# Design review: a minibinder against a tail assembly chaperone

The surface covered on the target, a tail assembly chaperone, had two characters. One part was helical and presented aliphatic and aromatic side chains, with charged residues among them. The other was a C-terminal stretch, largely loop, where aromatic rings lay among many acidic residues. The binder was a 79-residue minibinder with three helices.

Target sequence: MTAAAQNDIIAQARRRYLAANPLRINSAPTVDIASGKPGEPFRIPNIGDMQIIGCKLGMEYLAICHDDDAVQEWINTAMAIMKDPGLLGILFANVFRGVNVVIGNMIEGAGARTRMQQLAAEAWSRDFSEPFPSEDDDTADYAPETEPW

Starting binder sequence: MTYQERIKKALSNMTKAQLKVYLVIVRDLKTFLIARIQGAEASGGKYPLSDKQLRVLQNAIADKAFIIRKIKKKLKEMS

Folding the sequences together gives this model.
Amino acid sequence: MTAAAQNDIIAQARRRYLAANPLRINSAPTVDIASGKPGEPFRIPNIGDMQIIGCKLGMEYLAICHDDDAVQEWINTAMAIMKDPGLLGILFANVFRGVNVVIGNMIEGAGARTRMQQLAAEAWSRDFSEPFPSEDDDTADYAPETEPW
Amino acid sequence: MTYQERIKKALSNMTKAQLKVYLVIVRDLKTFLIARIQGAEASGGKYPLSDKQLRVLQNAIADKAFIIRKIKKKLKEMS
């Protein structure tokens, strides 16, 4: 089975789930203070639905993260689910929760814990307001990968 | 040592299995940085990025892209 055929299977399962289990949105009434009349409703995504969808999106991401086109479609899907880009951070927090144990087990299985601690310290020391230094060596990308690792 | 030299040294000390795990992590970080910019663009000005915020995000994306390139090069050398 090709990587494209596997991505199609995953996308079909996602579409089936979301059609049967749409993200529920609660609405709370508001009042326009200037007019005293009803304002725009305040919309809040259902937290439980966010947790479940986030977990599923996280597992999908681990299967496709090597494929830049699949990653872009994954981002587009997350934006379409949320409707409001300001709420993407909440969805992504739930994505992280969903993959947390898998990545942690991979780190332990590879014996990488100490390396991850060192790299975390390096990341906190890095000032991203500074331009990334120019690089003059081999910058050509290799052929696209067919697996996440 | 320069930053780039420190990264290359850190990667040289990793096994193939460790490099593969780190590759997934760095791809994930890069994806969230890209999604942050794309979300702001899709907001139609509701959630704008200042020039400084955009520069920081772009520099961070370049950092992750550099690390990904070096991991992939190292993994190819080890295969």

Every structure and binding outcome described here was computed rather than measured. Each step made one or two substitutions in the baseline, meaning the best-ranked design up to that point.

## The target's loop and the helices around Gly111

In the first step, the modeled complex suggested that changing valine 56 to glutamate made no real difference to binding. On binder helix 3, both side chains lay against target Phe128 and Ser129, so the methylene groups of glutamate probably stood in for valine. Binder Arg69 gained a backbone hydrogen bond to target Tyr142, but the starting design remained the baseline.

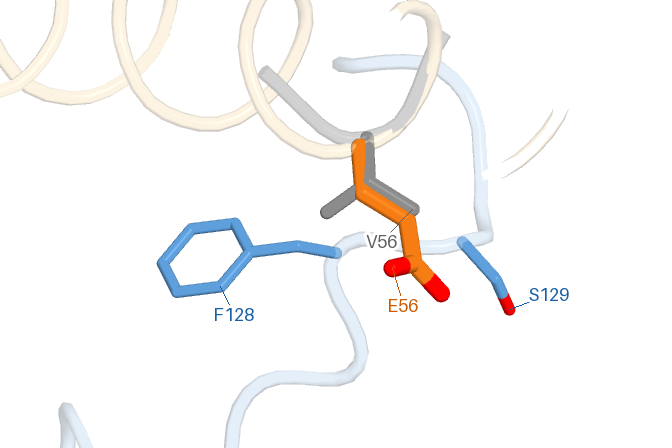
Valine 56 to glutamate beside target Phe128 and Ser129, with the old side chain gray, the new one orange and target residues blue. The close-ups each come from a single predicted structure, whose polar contacts are dashed; the text counts only contacts that most of the models share.

Judged against the baseline, alanine 10 to isoleucine conferred improved predicted binding. Alanine, on binder helix 1, had only grazed target Leu119, whereas isoleucine packed against both Gln118 and Leu119, plausibly filling space along that helix. Binder Ile7 also reached target Glu122 and binder Lys70 paired with target Asp138, although binder Val24 drew away from target Cys65. Ile10 was carried forward.

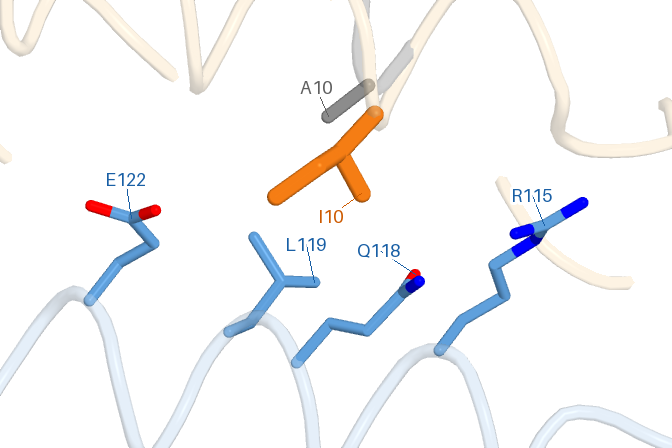
Alanine 10 to isoleucine, with target Arg115, Gln118, Leu119 and Glu122.

When alanine 17 to lysine was introduced, predicted binding was weakened. Near the start of binder helix 2, alanine had just brushed target Ala110. Lysine rested on that residue and hydrogen-bonded to the backbone of target Gly109. These added contacts did not explain the decline, and Ala17 stayed.

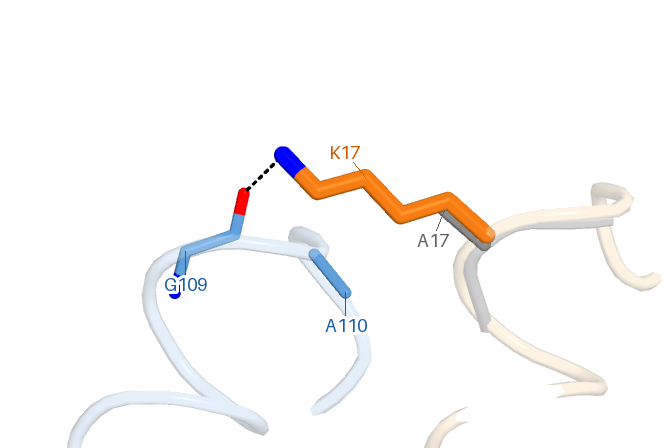
Alanine 17 to lysine, near target Gly109 and Ala110.

The modeled interface after methionine 14 to phenylalanine and arginine 27 to glutamate was plausibly less stable. In the binder's first loop, Phe14 kept methionine's contact with target Arg115 and added Met116 and Leu119. On helix 2, Glu27 retained a backbone hydrogen bond to target Tyr61 but lost arginine's packing against His66, salt bridge with Glu145 and hydrogen bond to the Trp149 backbone. Reversing a charge near the acidic tail may have been costly, though neither substitution was tested alone. Both were dropped.

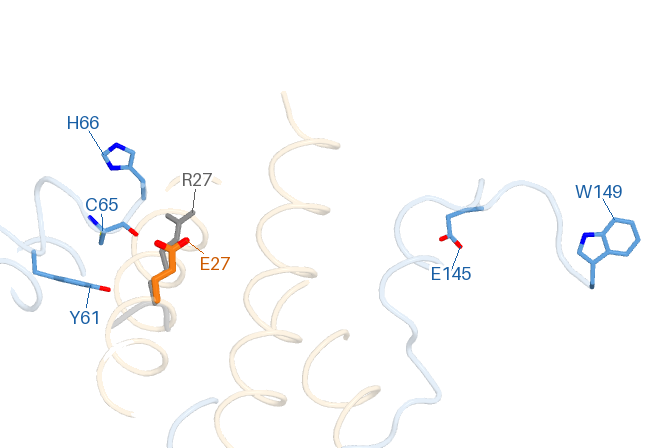
Arginine 27 to glutamate, with target Tyr61, Cys65, His66, Glu145 and Trp149.

## The helical surface from Met106 to Glu122

What valine 21 to tryptophan did was sharply reduce predicted binding. Valine, on binder helix 2, had nestled against target Met106 and Ile107, and the variant could not be placed reliably on the target. The much larger indole ring may not have fitted a site suited to a compact hydrophobic group.

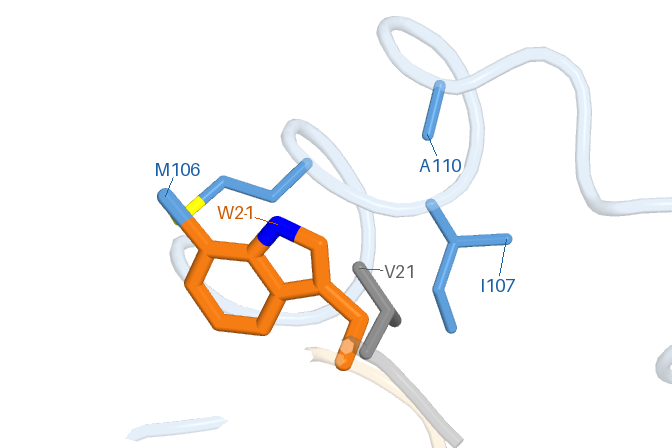
Valine 21 to tryptophan, with target Met106, Ile107 and Ala110.

The variant combining valine 21 to lysine with leucine 75 to phenylalanine was expected to bind far less tightly than the baseline. It put a charge at the position facing target Met106 and Ile107, and enlarged a helix 3 residue that had leaned on target Trp149. No dependable complex emerged, and this step could not separate the two effects.

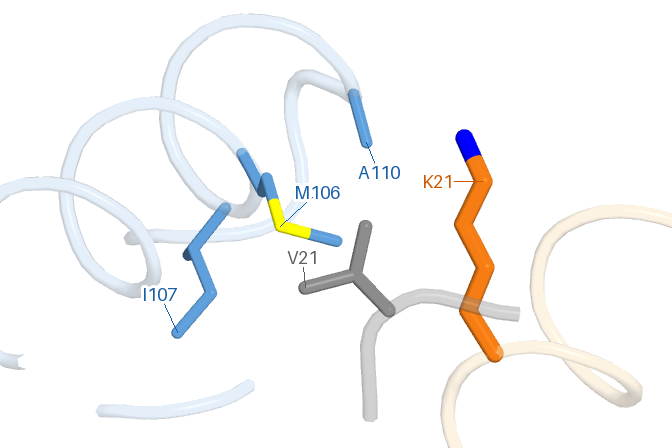
Valine 21 to lysine, beside target Met106, Ile107 and Ala110.

Modeling suggested that tyrosine 22 to arginine greatly loosened binding. The tyrosine ring, on binder helix 2, had covered target Met116 and Leu119. The variant's position was uncertain, but a flexible, charged side chain was probably a poor partner for those nonpolar residues.

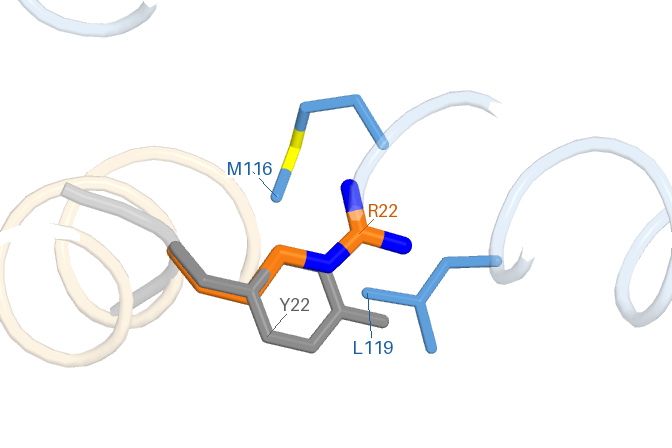
Tyrosine 22 to arginine, overlaid on the baseline pose near target Met116 and Leu119.

Relative to the baseline, arginine 6 to tyrosine together with valine 24 to isoleucine conferred greatly diminished predicted binding. On binder helix 1, Arg6 had formed a salt bridge with target Glu122, which tyrosine could not reproduce. On helix 2, Val24 had made only glancing contact with target Leu62, Cys65 and Met106. The paired variant gave no trustworthy arrangement, and neither substitution could be singled out.

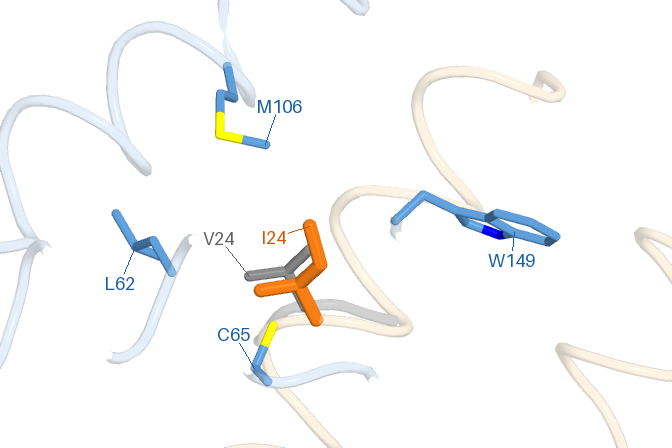
Valine 24 to isoleucine, overlaid on the baseline pose with target Leu62, Cys65, Met106 and Trp149.

## The Phe128 loop and the Met79 patch

With valine 56 to lysine in the baseline, computed binding was severely weakened. Valine had rested on target Phe128 and Ser129, and the variant had no well-defined binding position. Since glutamate had been tolerated here in the starting design, losing valine seemed an insufficient explanation. Lysine's length or positive charge may have mattered, but the contacts did not show how.

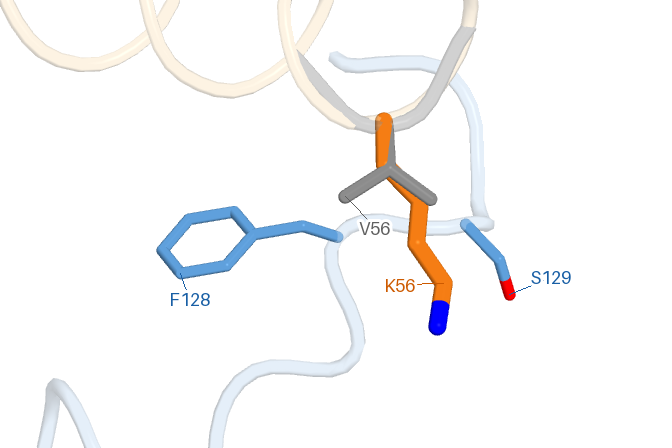
Valine 56 to lysine, superimposed on the baseline pose beside target Phe128 and Ser129.

After asparagine 59 to tyrosine, the interface was predicted to be far less stable. From binder helix 3, asparagine had hydrogen-bonded to the backbone of target Phe128 and Glu130 while touching Pro131. Its small amide may have pinned this loop in a way a bulky phenol could not, although the variant's complex was too uncertain to inspect.

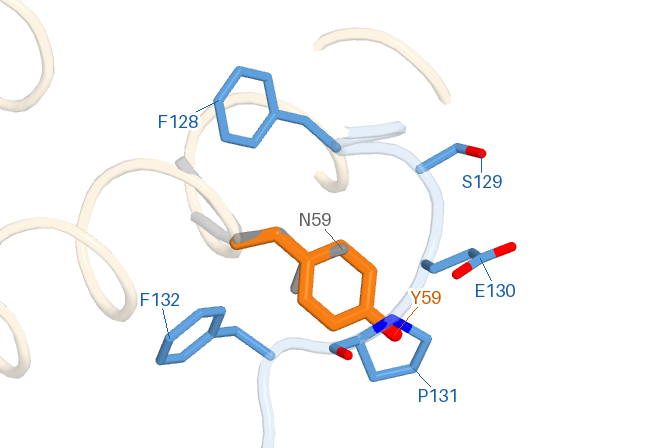
Asparagine 59 to tyrosine, overlaid on the baseline pose along target Phe128 through Phe132.

The computed effect of alanine 42 to leucine was to reduce binding. Late in binder helix 2, alanine had scarcely reached target Met79 and Pro85. Leucine settled against Met79, and binder Gln18 and Val24 gained contact with target Gly111 and Cys65, respectively. The extra packing left the poorer result unexplained, and Ala42 was retained.

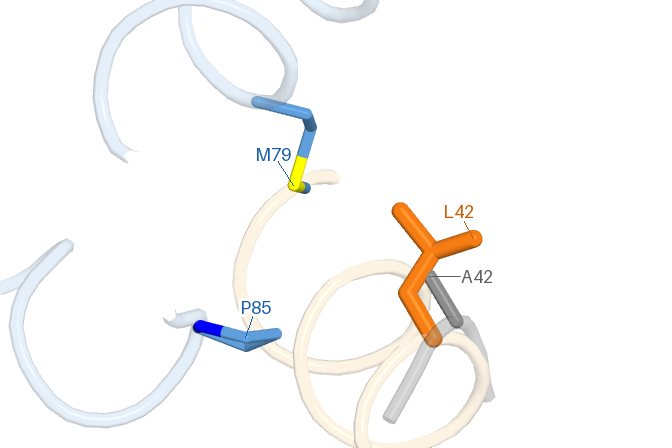
Alanine 42 to leucine, near target Met79 and Pro85.

## The nonpolar patches at Leu119 and Ile107

The isoleucine 10 to arginine variant was predicted to bind much less tightly than the baseline. Arginine still touched target Leu119 and formed a salt bridge with Glu122, but gave up Gln118. Meanwhile, binder Arg6 lost its own bridge and packing with Glu122, and binder Gln4 lost target Phe132. The new arginine seemed to displace an existing charge pair while fitting the helix less well than isoleucine.

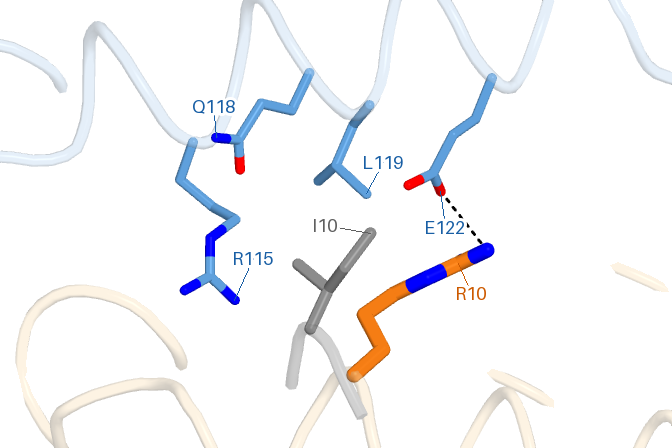
Isoleucine 10 to arginine, with target Arg115, Gln118, Leu119 and Glu122.

The modeled complex suggested that tyrosine 22 to phenylalanine loosened binding. Either ring packed against target Met116 and Leu119, so the contacts offered no cause. The loss was milder than with arginine, which implied that the ring did part of the work and the hydroxyl contributed in some unidentified way.

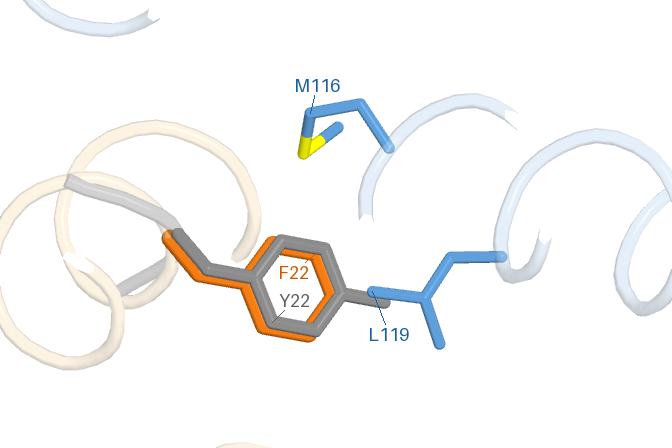
Tyrosine 22 to phenylalanine, against target Met116 and Leu119.

Judged against the baseline, valine 21 to lysine alone conferred much poorer predicted binding. Valine's fit against target Met106 and Ile107 gave way to an unresolved complex, so lysine was enough to do the damage without Phe75. Together with the tryptophan result, this pointed to a site needing a side chain both small and nonpolar.

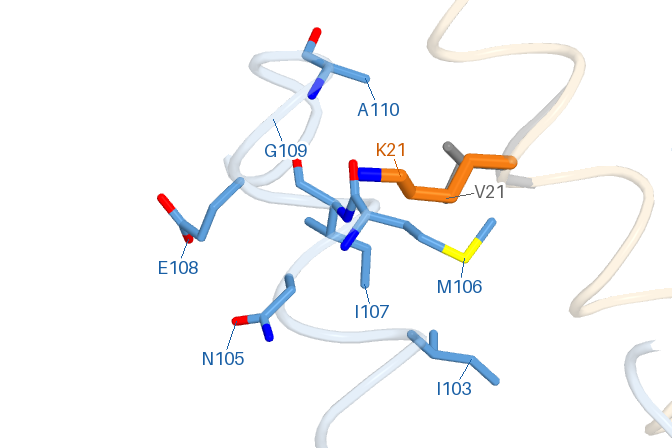
Valine 21 to lysine, overlaid on the baseline pose near target Ile103, Met106, Ile107 and Ala110.

## The Asp84 loop and the Phe132 ring

When tyrosine 47 to phenylalanine was introduced, predicted binding was left essentially unchanged. In the binder's second loop, tyrosine had hydrogen-bonded to target Asp84 and lain against Asp84 and Gly86. Phenylalanine kept only Gly86, while binder Arg27 gained contact with target Cys65. The hydrogen bond apparently added little net stability, and the baseline kept Tyr47.

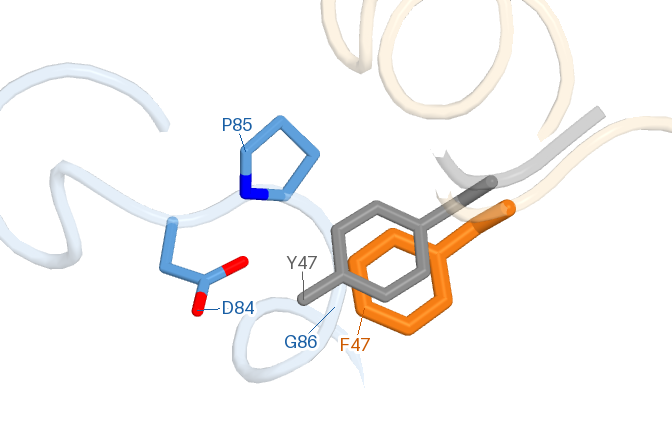
Tyrosine 47 to phenylalanine, beside target Asp84, Pro85 and Gly86.

The computed interface after tyrosine 3 to phenylalanine and lysine 76 to leucine was plausibly much less stable. Tyr3, on binder helix 1, had sat against target Glu122, Arg126 and Phe132, while Lys76, on helix 3, had only skimmed target Ala143. The pair removed a hydroxyl and a positive charge and yielded no reliable placement. Either loss, or both, could have been responsible.

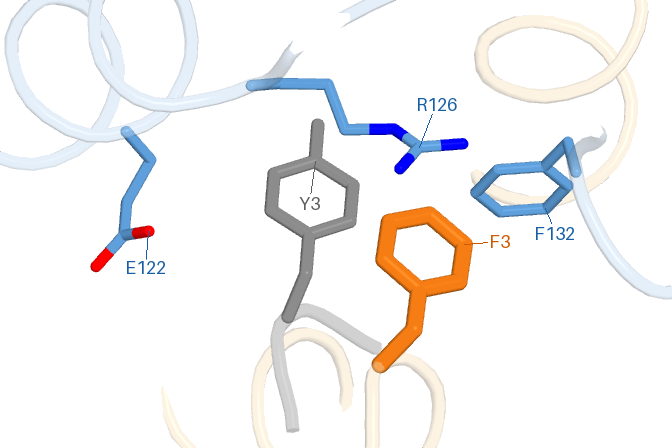
Tyrosine 3 to phenylalanine, superimposed on the baseline pose with target Glu122, Arg126 and Phe132.

What phenylalanine 66 to tryptophan did was boost predicted binding. On binder helix 3, phenylalanine had touched target Phe132 and Glu135, whereas tryptophan packed only against Phe132. Elsewhere, binder Asp63 gained a salt bridge with target Arg126, binder Tyr47 reached target Pro85, and binder Lys73 switched from target Asp141 to Asp138. The broader ring may have seated the loop better. Trp66 joined Ile10 in the baseline.

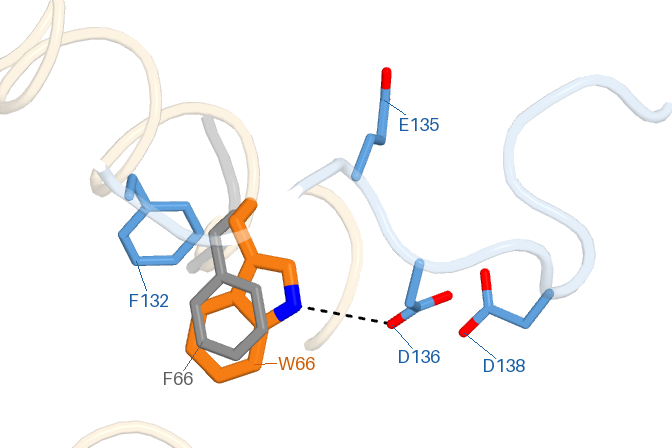
Phenylalanine 66 to tryptophan, with target Phe132, Glu135, Asp136 and Asp138.

## Target Tyr61, Arg115 and the acidic tail

By the prediction, the variant carrying aspartate 28 to leucine and lysine 76 to arginine might well bind more tightly than the baseline. On binder helix 2, leucine preserved aspartate's packing and backbone hydrogen bond with target Tyr61, perhaps sparing the cost of shielding a carboxylate from water. Arg76 traded lysine's contact with target Tyr142 for a hydrogen bond to the Ala140 backbone, and binder Leu75 gained packing against target Trp149. The credit could not be divided, and both substitutions were carried forward.

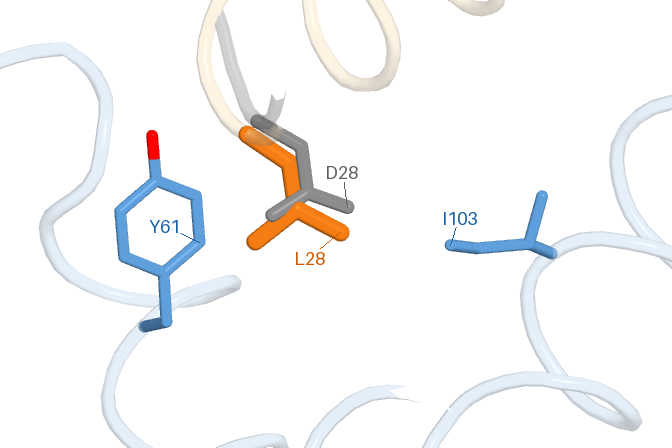
Aspartate 28 to leucine, near target Tyr61 and Ile103.

The modeled complex suggested that asparagine 13 to methionine with arginine 69 to lysine left binding about the same. On binder helix 1, position 13 exchanged a backbone hydrogen bond to target Arg115 for packing against it. On helix 3, Lys69 lost arginine's contact with target Tyr142 and only grazed Asp137 and Asp141, while binder Lys70 gained a salt bridge with Asp137. These changes may have been minor or may have offset each other, and neither substitution was kept.

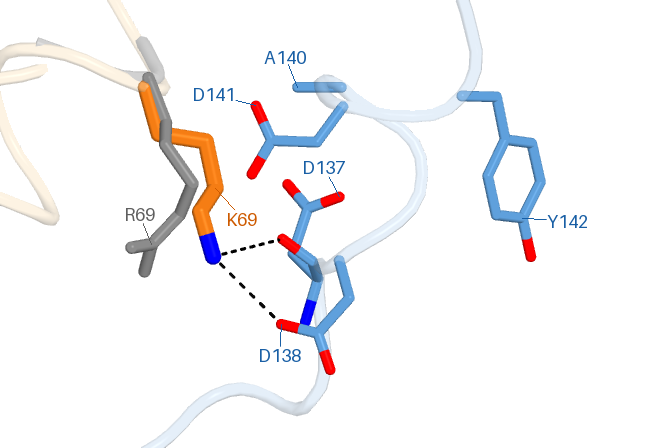
Arginine 69 to lysine, with target Asp137, Asp138, Ala140, Asp141 and Tyr142.

## The whole interface

The best design combined alanine 10 to isoleucine, aspartate 28 to leucine, phenylalanine 66 to tryptophan and lysine 76 to arginine. It ranked far above the start, and its interface was predicted with confidence.

Final binder sequence: MTYQERIKKILSNMTKAQLKVYLVIVRLLKTFLIARIQGAEASGGKYPLSDKQLRVLQNAIADKAWIIRKIKKKLREMS

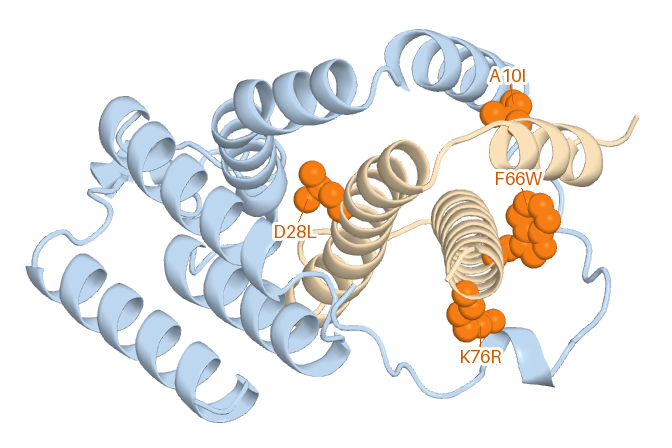
The final complex, with the target pale blue, the binder pale orange and side chains that differ from the start as orange spheres.

Against the target's helices, the predictions favored nonpolar packing of a suitable size: isoleucine at binder position 10 and tyrosine at 22 around target Leu119, and a compact valine at 21 against Met106 and Ile107. Leucine at 28, facing target Tyr61, was favored in combination with arginine at 76.

Along the target's C-terminal stretch, they favored a backbone-binding asparagine at binder position 59 and a broad tryptophan ring at 66. The best design also met the acidic tail with binder Lys70, Lys72 and Lys73, though these were never varied. Glutamate at 56 and phenylalanine at 47 were tolerated without benefit.

The predictions weighed most heavily against tryptophan or lysine at binder position 21, arginine at 10 or 22, lysine at 56 and tyrosine at 59. They also disfavored lysine at 17, leucine at 42 and removal of the Tyr22 hydroxyl. Binder Tyr3, Arg6 and Arg27 looked worth preserving, but only on the evidence of paired substitutions. Overall, the predictions favored side chains matched to the local space and polarity, and added contacts alone were a poor guide.